Side-chain replacements in a minibinder against an NADH:ubiquinone oxidoreductase 30kDa subunit domain-containing protein

The target is an NADH:ubiquinone oxidoreductase 30kDa subunit domain-containing protein from Desulfovibrionaceae.

Target sequence: MFANEQAVSVDTLIPECQKRFDEGLRLVGVSVVELKKDDAFDLLYHFDKDLELSHLRLTVPRLEPVPSISGVYFPALLYENEIKDQFGVNFQNILIDFGCTLYLEPEVVKSPFCTFTYVKKEKGKEEA

Starting binder sequence: MSEEELRRAVKKAIRLHRMYRSQGYMLEDIQLRVANELKEEFGIQDQKLYNGILDFVWALHNN

Predicted starting complex, target first:
């Protein structure tokens, strides 16, 4: 648990992100933890202003639709695409969904969450 | 800006960031170089999008 952490739900995520955007906070990361025992994900949205970190925590069942925050914070499209491609989180309305082609490499790898197949994946992209 | 153009711009941002980082440029220089090259190439006039690109490059660099 982080200092300055606030729990949110799928219904309050976007309003809480919009509030932070309007206050001038920068989105510095999105993390995911797979809670296999509970068949769920813990999503953490990390924010920064004037060297102060703050966090929103969203715990959702594996298949629950999660609204994208990329309409509020443009950089979120990077994090959400990576998390969707790696863990299969059900993000809805990502500003641009690259369908596993965001970091397109000459190799094509089969993924359970994508229609494209790459020959090889980069080592070290197994967890967020 | 069309969705296809934006998709191409984001992919180019990733490539340009990788290139400039490998050449030893500092983050602030990379942000400006990438944002300005995309602005010129894709005709970006929207300040919100330009600022979003700066933040996106920051995100690339610090992830």
């Amino acid at each position: 648990m982080f200092a300055n952490e606030q729990a949110v739900s799928v219904d309050t995520l976007i309003p809480e992100c919009q509030k932070r955007f309007d206050e001038g906070l920068r989105l510095v990361g999105v993390s995911v933890v797979e809670l296999k025992k509970d068949d769920a994900f813990d999503l953490l949205y990390h924010f920064d202003k004037d060297l102060e970190l703050s966090h929103l925590r969203l715990t959702v069942p594996r298949l629950e639709p999660v609204p994208s925050i990329s309409g509020v914070y443009f950089p979120a499209l990077l994090y959400e695409n990576e998390i969707k491609d790696q863990f299969g989180v059900n993000f809805q309305n990502i500003l641009i969904d690259f369908g596993c082609t965001l970091y397109l490499e000459p190799e094509v790898v089969k993924s359970p969450f994508c229609t494209f197949t790459y020959v090889k994946k980069e080592k070290g992209k197994e967890e967020a | 800006m069309s969705e296809e153009e934006l998709r191409r711009a984001v992919k180019k941002a990733i490539r340009l960031h990788r290139m400039y980082r490998s050449q030893g440029y500092m983050l602030e220089d990379i942000q400006l170089r990438v944002a300005n090259e995309l602005k010129e190439e894709f005709g970006i006039q929207d300040q919100k999008l330009y600022n979003g690109i700066l933040d996106f490059v920051w995100a690339l660099h610090n992830n």

All structures and binding effects described here are computed predictions, and none has been measured.

The first candidate is Phe56Ala, in the binder's third helix, where the phenylalanine lies against the target's Phe74, Leu77 and Leu78. According to the prediction, the replacement makes the binder far worse at holding the target, so the starting design remains the baseline. No reliable bound structure emerges. The likely reason is that a methyl group leaves bare much of the hydrophobic surface the ring covers.

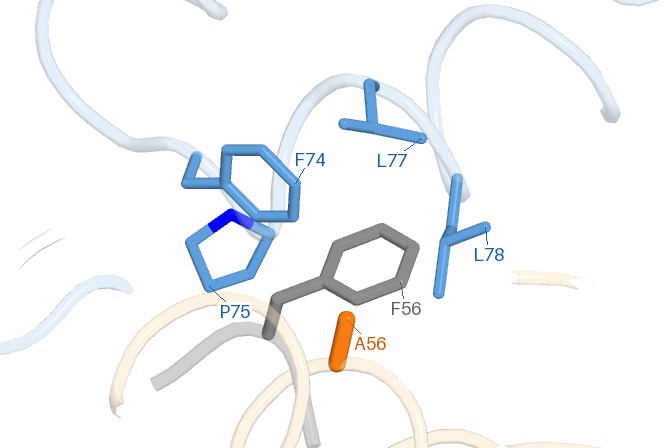
Phe56Ala, with the old side chain in gray, the new one in orange, and target residues Phe74, Pro75, Leu77 and Leu78 in blue. Each close-up shows one of several predicted models, with close polar atoms joined by dashes; the text counts only contacts that most of the models share.

Arg7Trp changes a first-helix arginine that rests on the target's Ile96 and Phe98 and hydrogen bonds to the backbone of its Asp97. Modelling suggests much poorer binding, and the baseline stays. The candidate cannot be placed with confidence. A rigid indole probably cannot copy the way arginine lays a flexible chain over nonpolar groups while its tip reaches the backbone.

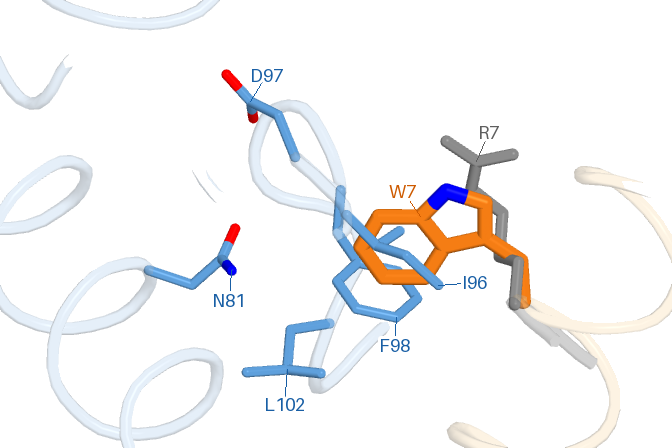
Arg7Trp laid onto the baseline pose, near target residues Ile96, Asp97 and Phe98.

Leu6Ile alters the neighboring binder position, which touches the target's Phe74 and Ile96. The computed outcome is a decline in binding, and leucine is kept. The new contacts are uncertain. Since the two side chains match in size and are both hydrophobic, shape is the likely issue: isoleucine branches closer to the backbone.

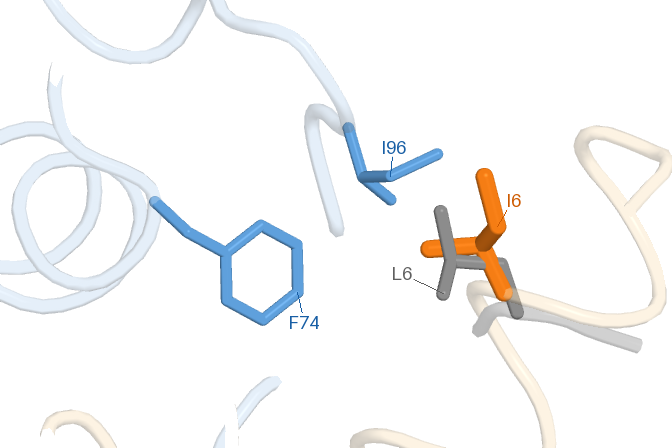
Leu6Ile beside target residues Phe74 and Ile96.

The next candidate pairs Glu3Gln with Asn63Gly. The binder's Glu3, in the first helix, only grazes the target's Ile96, while Asn63, at the end of the chain, touches and hydrogen bonds to the target's Tyr79. The predicted call is reduced binding, and neither replacement is kept. The bound arrangement is unresolved. Losing the Tyr79 contact could explain the decline, but the two effects cannot be separated.

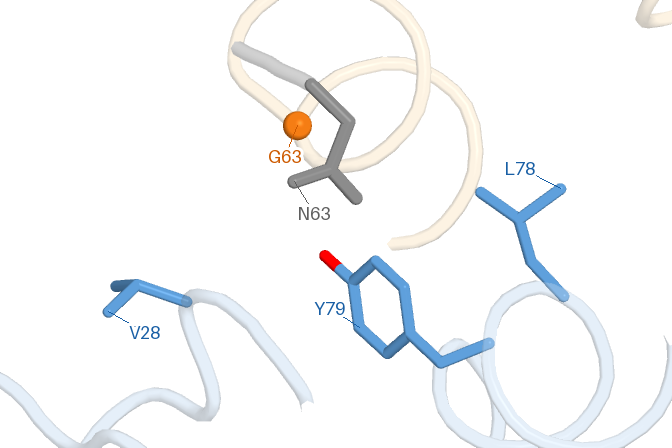
Asn63Gly with target residues Val28, Leu78 and Tyr79.

Glu28Arg reverses a charge in the binder's second helix, at a position with no lasting contact with the target. The prediction has this candidate holding the target far less well, and it is set aside. It has no dependable pose, and the contacts do not explain the result.

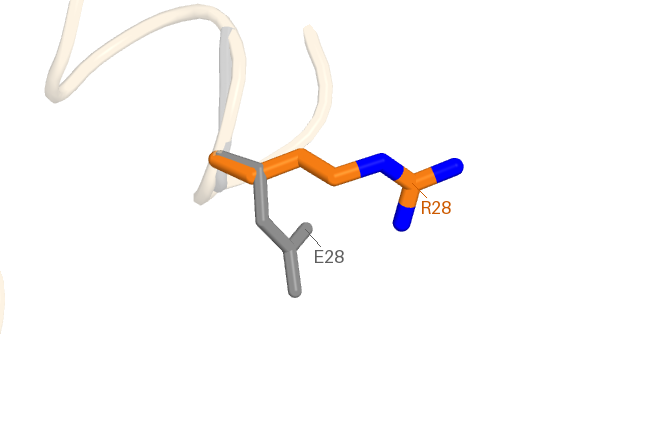
Glu28Arg laid onto the baseline pose, with no target residue near enough to draw.

Leu6Val returns to the binder leucine that meets the target's Phe74 and Ile96. The calculation points to much poorer binding, so the baseline is unchanged. No trustworthy complex is available. Valine branches early like isoleucine and is also shorter, so its larger penalty fits the idea that this position needs leucine's reach.

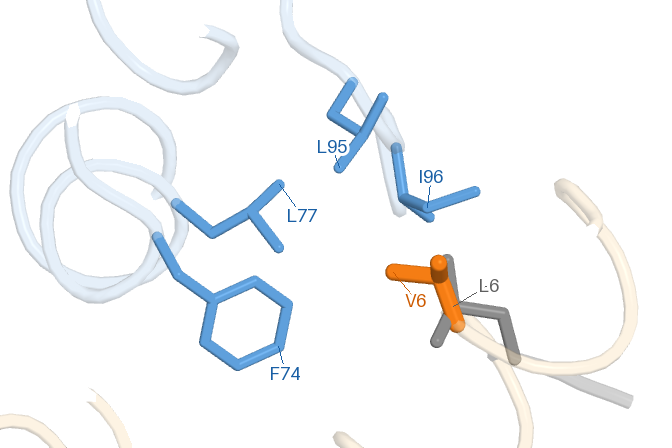
Leu6Val among target residues Phe74, Leu77, Leu95 and Ile96.

Lys48Tyr and Asp55Gly come together in the binder's third helix. Lys48 has no steady partner on the target, and Asp55 sits against the target's Pro75. The predicted outcome is a large improvement, and both replacements enter the baseline.

Tyr48 lies against the target's Phe21 and hydrogen bonds to the backbone of its loop residues Gly71 and Val72. Gly55 hardly reaches Pro75, and the binder's Asn63 gains a hydrogen bond to the target's Glu82. The tyrosine plausibly adds an anchor, with a ring suited to the phenylalanine and a hydroxyl suited to exposed backbone. Removing the aspartate may also avoid burying a charge against proline. Neither replacement is tried alone, so the gain belongs to the pair.

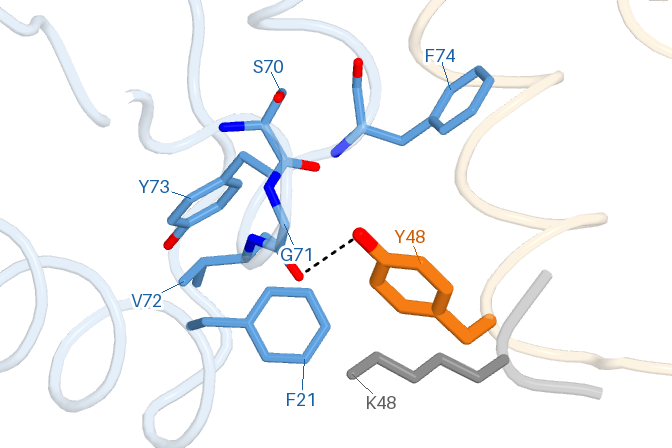
Lys48Tyr with the target's Phe21 and its stretch from Ser70 to Phe74.

Arg7Leu and Arg18Lys both fall in the binder's first helix. Arg7 contacts the target's Ile96, Phe98 and Asp97 backbone, whereas Arg18 only brushes its Glu105. The predicted call is sharply reduced binding, and both arginines stay. The model finds no convincing placement. Leucine's side chain cannot form the hydrogen bond to Asp97, a plausible cost, although Arg18Lys may contribute.

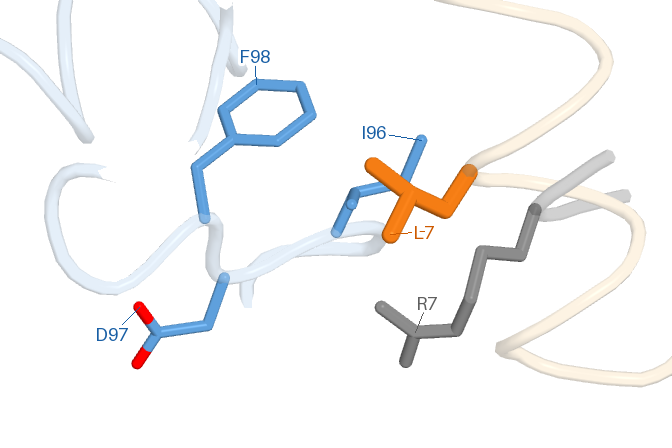
Arg7Leu beside target residues Ile96, Asp97 and Phe98.

Phe56Tyr adds a hydroxyl to the binder ring that faces the target's Phe74, Leu77 and Leu78. According to the prediction, this leaves the binder much worse at holding the target, and it is not adopted. Where the new ring sits is uncertain. The hydroxyl may crowd a snug hydrophobic site or be buried there without a partner.

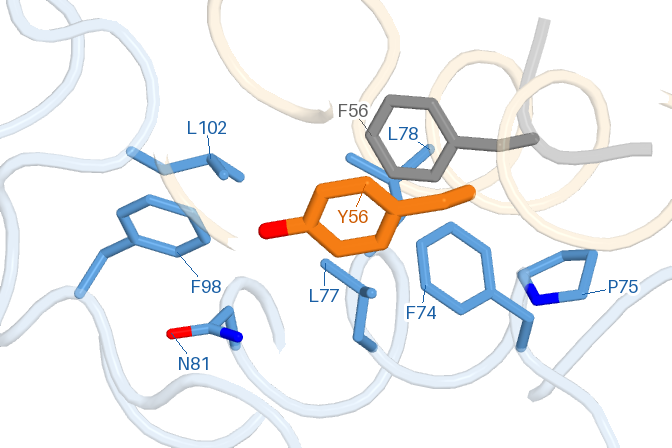
Phe56Tyr laid onto the baseline pose, among target residues including Phe74, Leu77, Leu78 and Phe98.

Arg7Tyr puts a phenol in place of the binder arginine that spans the target's loop from Ile96 to Phe98. Modelling suggests far poorer binding, and the baseline holds. The new contacts cannot be assigned. As with tryptophan, an aromatic ring seems a poor substitute for arginine's flexible reach, even when it can donate a hydrogen bond.

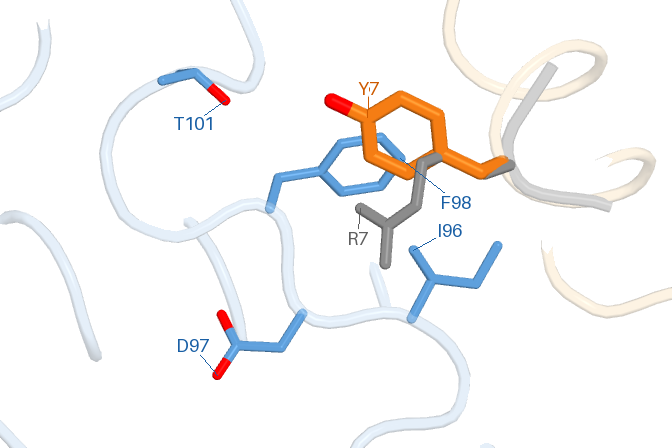
Arg7Tyr with target residues Ile96, Asp97, Phe98 and Thr101.

Lys11Gly is combined with Phe56Trp. The binder's Lys11, in the first helix, leans on the target's Phe98 and hydrogen bonds to the backbone and side chain of its Thr101, while Phe56 covers the patch around the target's Leu77. The computed outcome is a steep decline, and the pair is dropped. No clear binding mode appears. Glycine gives up the lysine's contacts and can loosen a helix, and tryptophan may be too bulky; either could be responsible.

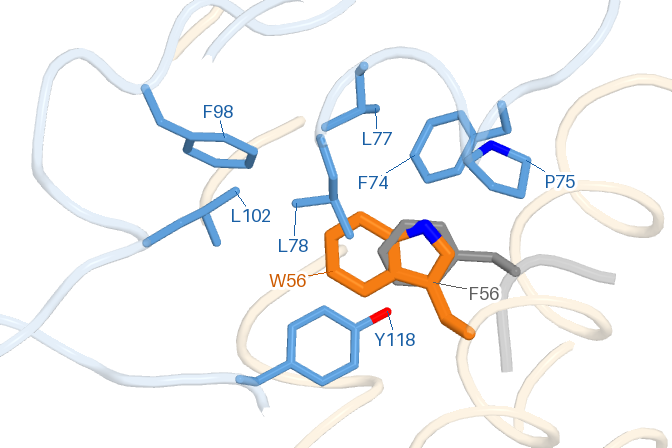
Phe56Trp with target residues including Phe74, Pro75, Leu77 and Leu78.

Ala59Leu enlarges a third-helix residue that touches the target's Tyr79. The predicted call is much weaker binding, so alanine remains. The candidate's position on the target is unsettled. The helix probably passes so close to the target here that a methyl group fits and leucine pushes the surfaces apart.

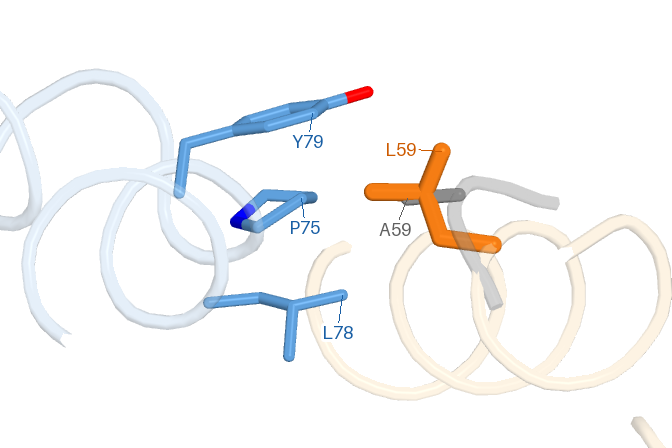
Ala59Leu near target residues Pro75, Leu78 and Tyr79.

Phe56Gln swaps the binder's ring for an amide opposite the target's Phe74, Leu77 and Leu78. The binder is predicted to hold the target far less well, and the baseline is retained. There is no reliable pose to inspect. A polar, flexible side chain is presumably a poor match for these nonpolar neighbors.

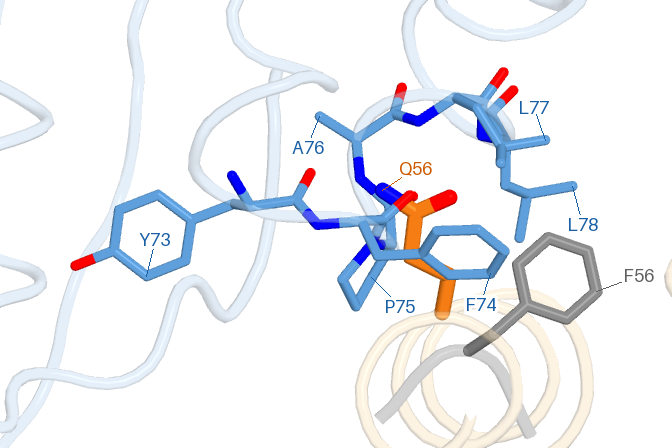
Phe56Gln laid onto the baseline pose, with target residues Tyr73 through Leu78.

Gly52Leu and Phe56Leu sit a turn apart on the binder's third helix. Gly52 makes only glancing contact with the target's Phe74 and Pro75, next to the patch that Phe56 covers. The calculation suggests much poorer binding, and neither is carried forward. The complex is poorly defined. Leucine might crowd position 52 or underfill position 56, and this candidate cannot distinguish the two.

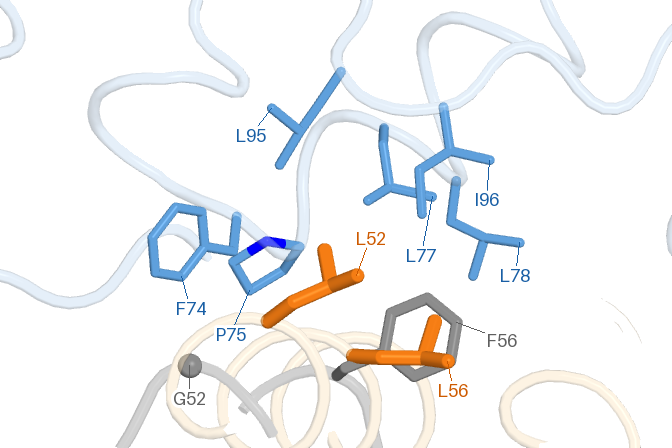
Phe56Leu and Gly52Leu with target residues including Phe74, Pro75, Leu77 and Leu78.

Lys11Arg changes the binder lysine that touches the target's Phe98 and hydrogen bonds to its Thr101. The predicted outcome is an improvement, and Arg11 joins the baseline. Arginine keeps the Phe98 contact and the hydrogen bonds to the backbone and side chain of Thr101, and now also packs against that threonine. Its longer reach and broad, flat tip likely cover more of the loop while preserving the positive charge.

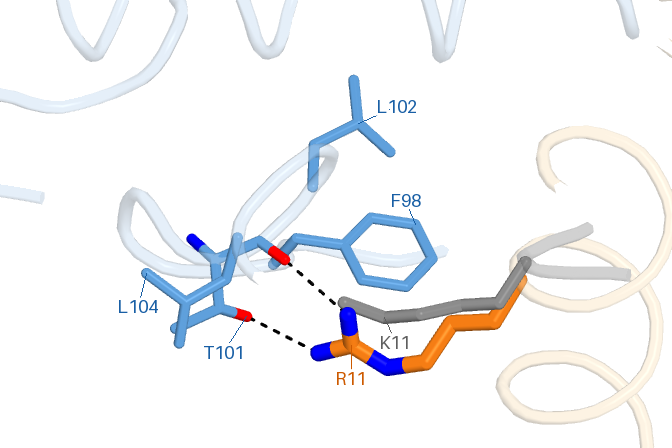
Lys11Arg with target residues Phe98, Thr101, Leu102 and Leu104.

Trp58Pro replaces a third-helix tryptophan that lies over the target's strand residues Arg26 and Val28. The predicted call is greatly reduced binding, and tryptophan stays. No credible bound arrangement results. Proline removes a broad contact surface and tends to break helices, and either effect may matter.

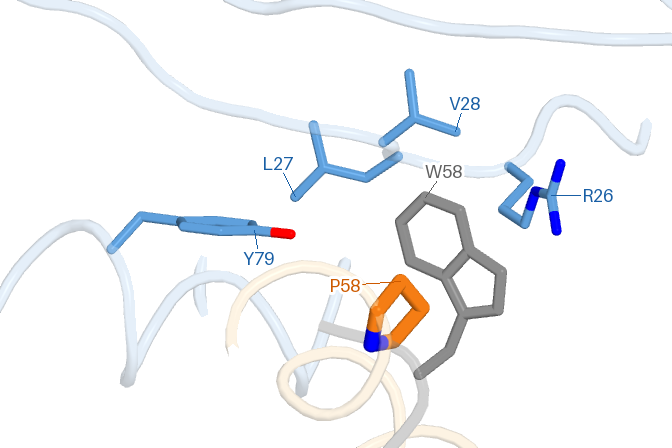
Trp58Pro laid onto the baseline pose, near target residues Arg26, Leu27, Val28 and Tyr79.

Tyr48Trp revisits the binder tyrosine, which in the current baseline touches the target's Phe21 and Val72 and hydrogen bonds to the backbone of Gly71 and Val72. According to the prediction, the replacement makes the binder better at holding the target, and this candidate becomes the baseline.

Trp48 spreads across the target's Phe21, Gly71, Val72, Phe74 and Leu95 and retains the hydrogen bond to the Val72 backbone. The bond to Gly71 disappears, as does a contact between the binder's Asn63 and the target's Leu78. The indole's wider hydrophobic coverage apparently outweighs those losses.

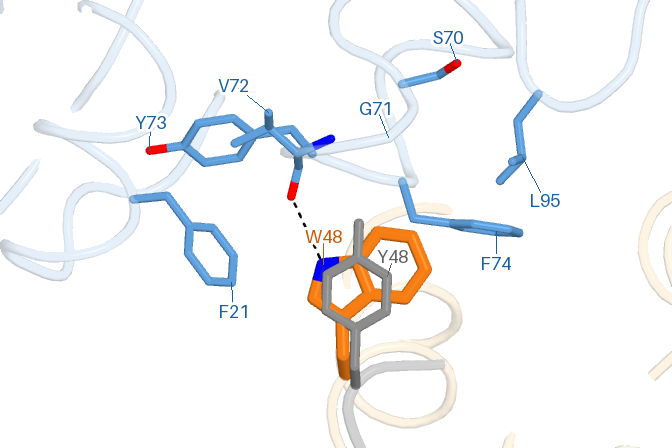
Tyr48Trp with target residues including Phe21, Gly71, Val72, Phe74 and Leu95.

Val10Tyr changes a first-helix valine that now rests against the target's Leu77 and Phe98. Modelling suggests far poorer binding, and valine is kept. The tyrosine's contacts cannot be established, but its ring is probably too large for the space valine fills.

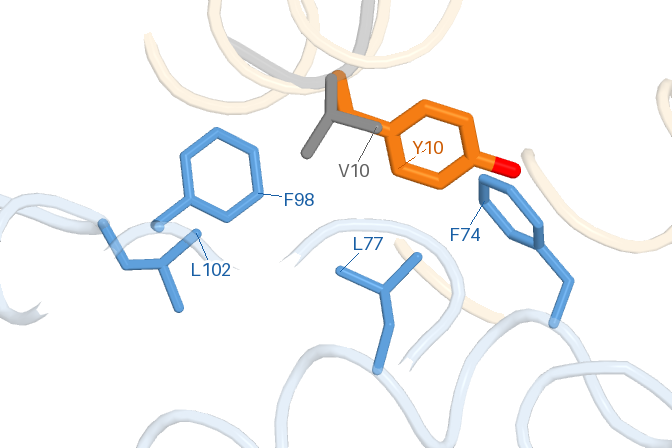
Val10Tyr laid onto the baseline pose, among target residues Phe74, Leu77, Phe98 and Leu102.

The best design overall carries Lys11Arg, Lys48Trp (by way of tyrosine) and Asp55Gly. It is predicted to bind far better than the starting design, and its interface is modelled with confidence.

Final binder sequence: MSEEELRRAVRKAIRLHRMYRSQGYMLEDIQLRVANELKEEFGIQDQWLYNGILGFVWALHNN

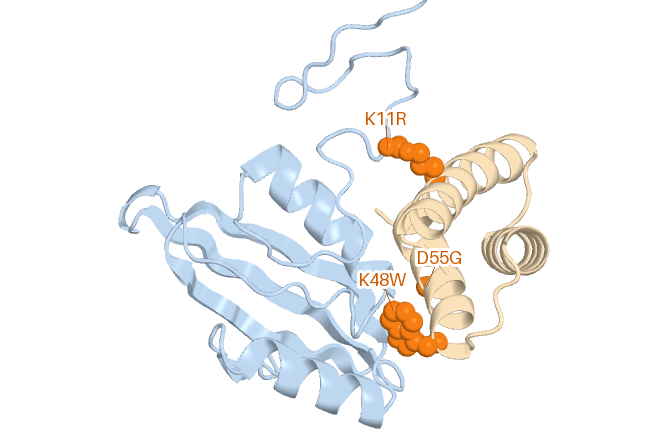
The whole final complex, with the target in pale blue, the binder in pale orange, and side chains that differ from the start as orange spheres.

The predictions favor a binder whose third helix closely fits the target's hydrophobic surface at Phe74, Pro75, Leu77 and Leu78. Binder position 56 prefers phenylalanine, with alanine, tyrosine and glutamine each faring far worse. Position 48 favors a large aromatic side chain that can also hydrogen bond to the target's Val72 backbone, tryptophan more than tyrosine. The binder's broad Trp58 and small Ala59 are worth keeping, though each faces only one alternative. Its Leu49 and Leu60 add nonpolar contacts and are untested, and the separate value of Gly55 and Asn63 is unknown.

On the first helix, the predictions favor arginine at positions 7 and 11, where long side chains rest on the target's Phe98 and hydrogen bond to the surrounding loop. Alongside them, the binder's Leu6 and Val10 supply aliphatic packing, as does the untested Ile14. The changes to avoid for predicted binding are aromatic rings at position 7, early branching at 6, extra bulk at 10 or 59, proline at 58, and arginine in place of the binder's Glu28, even though that residue makes no steady contact with the target.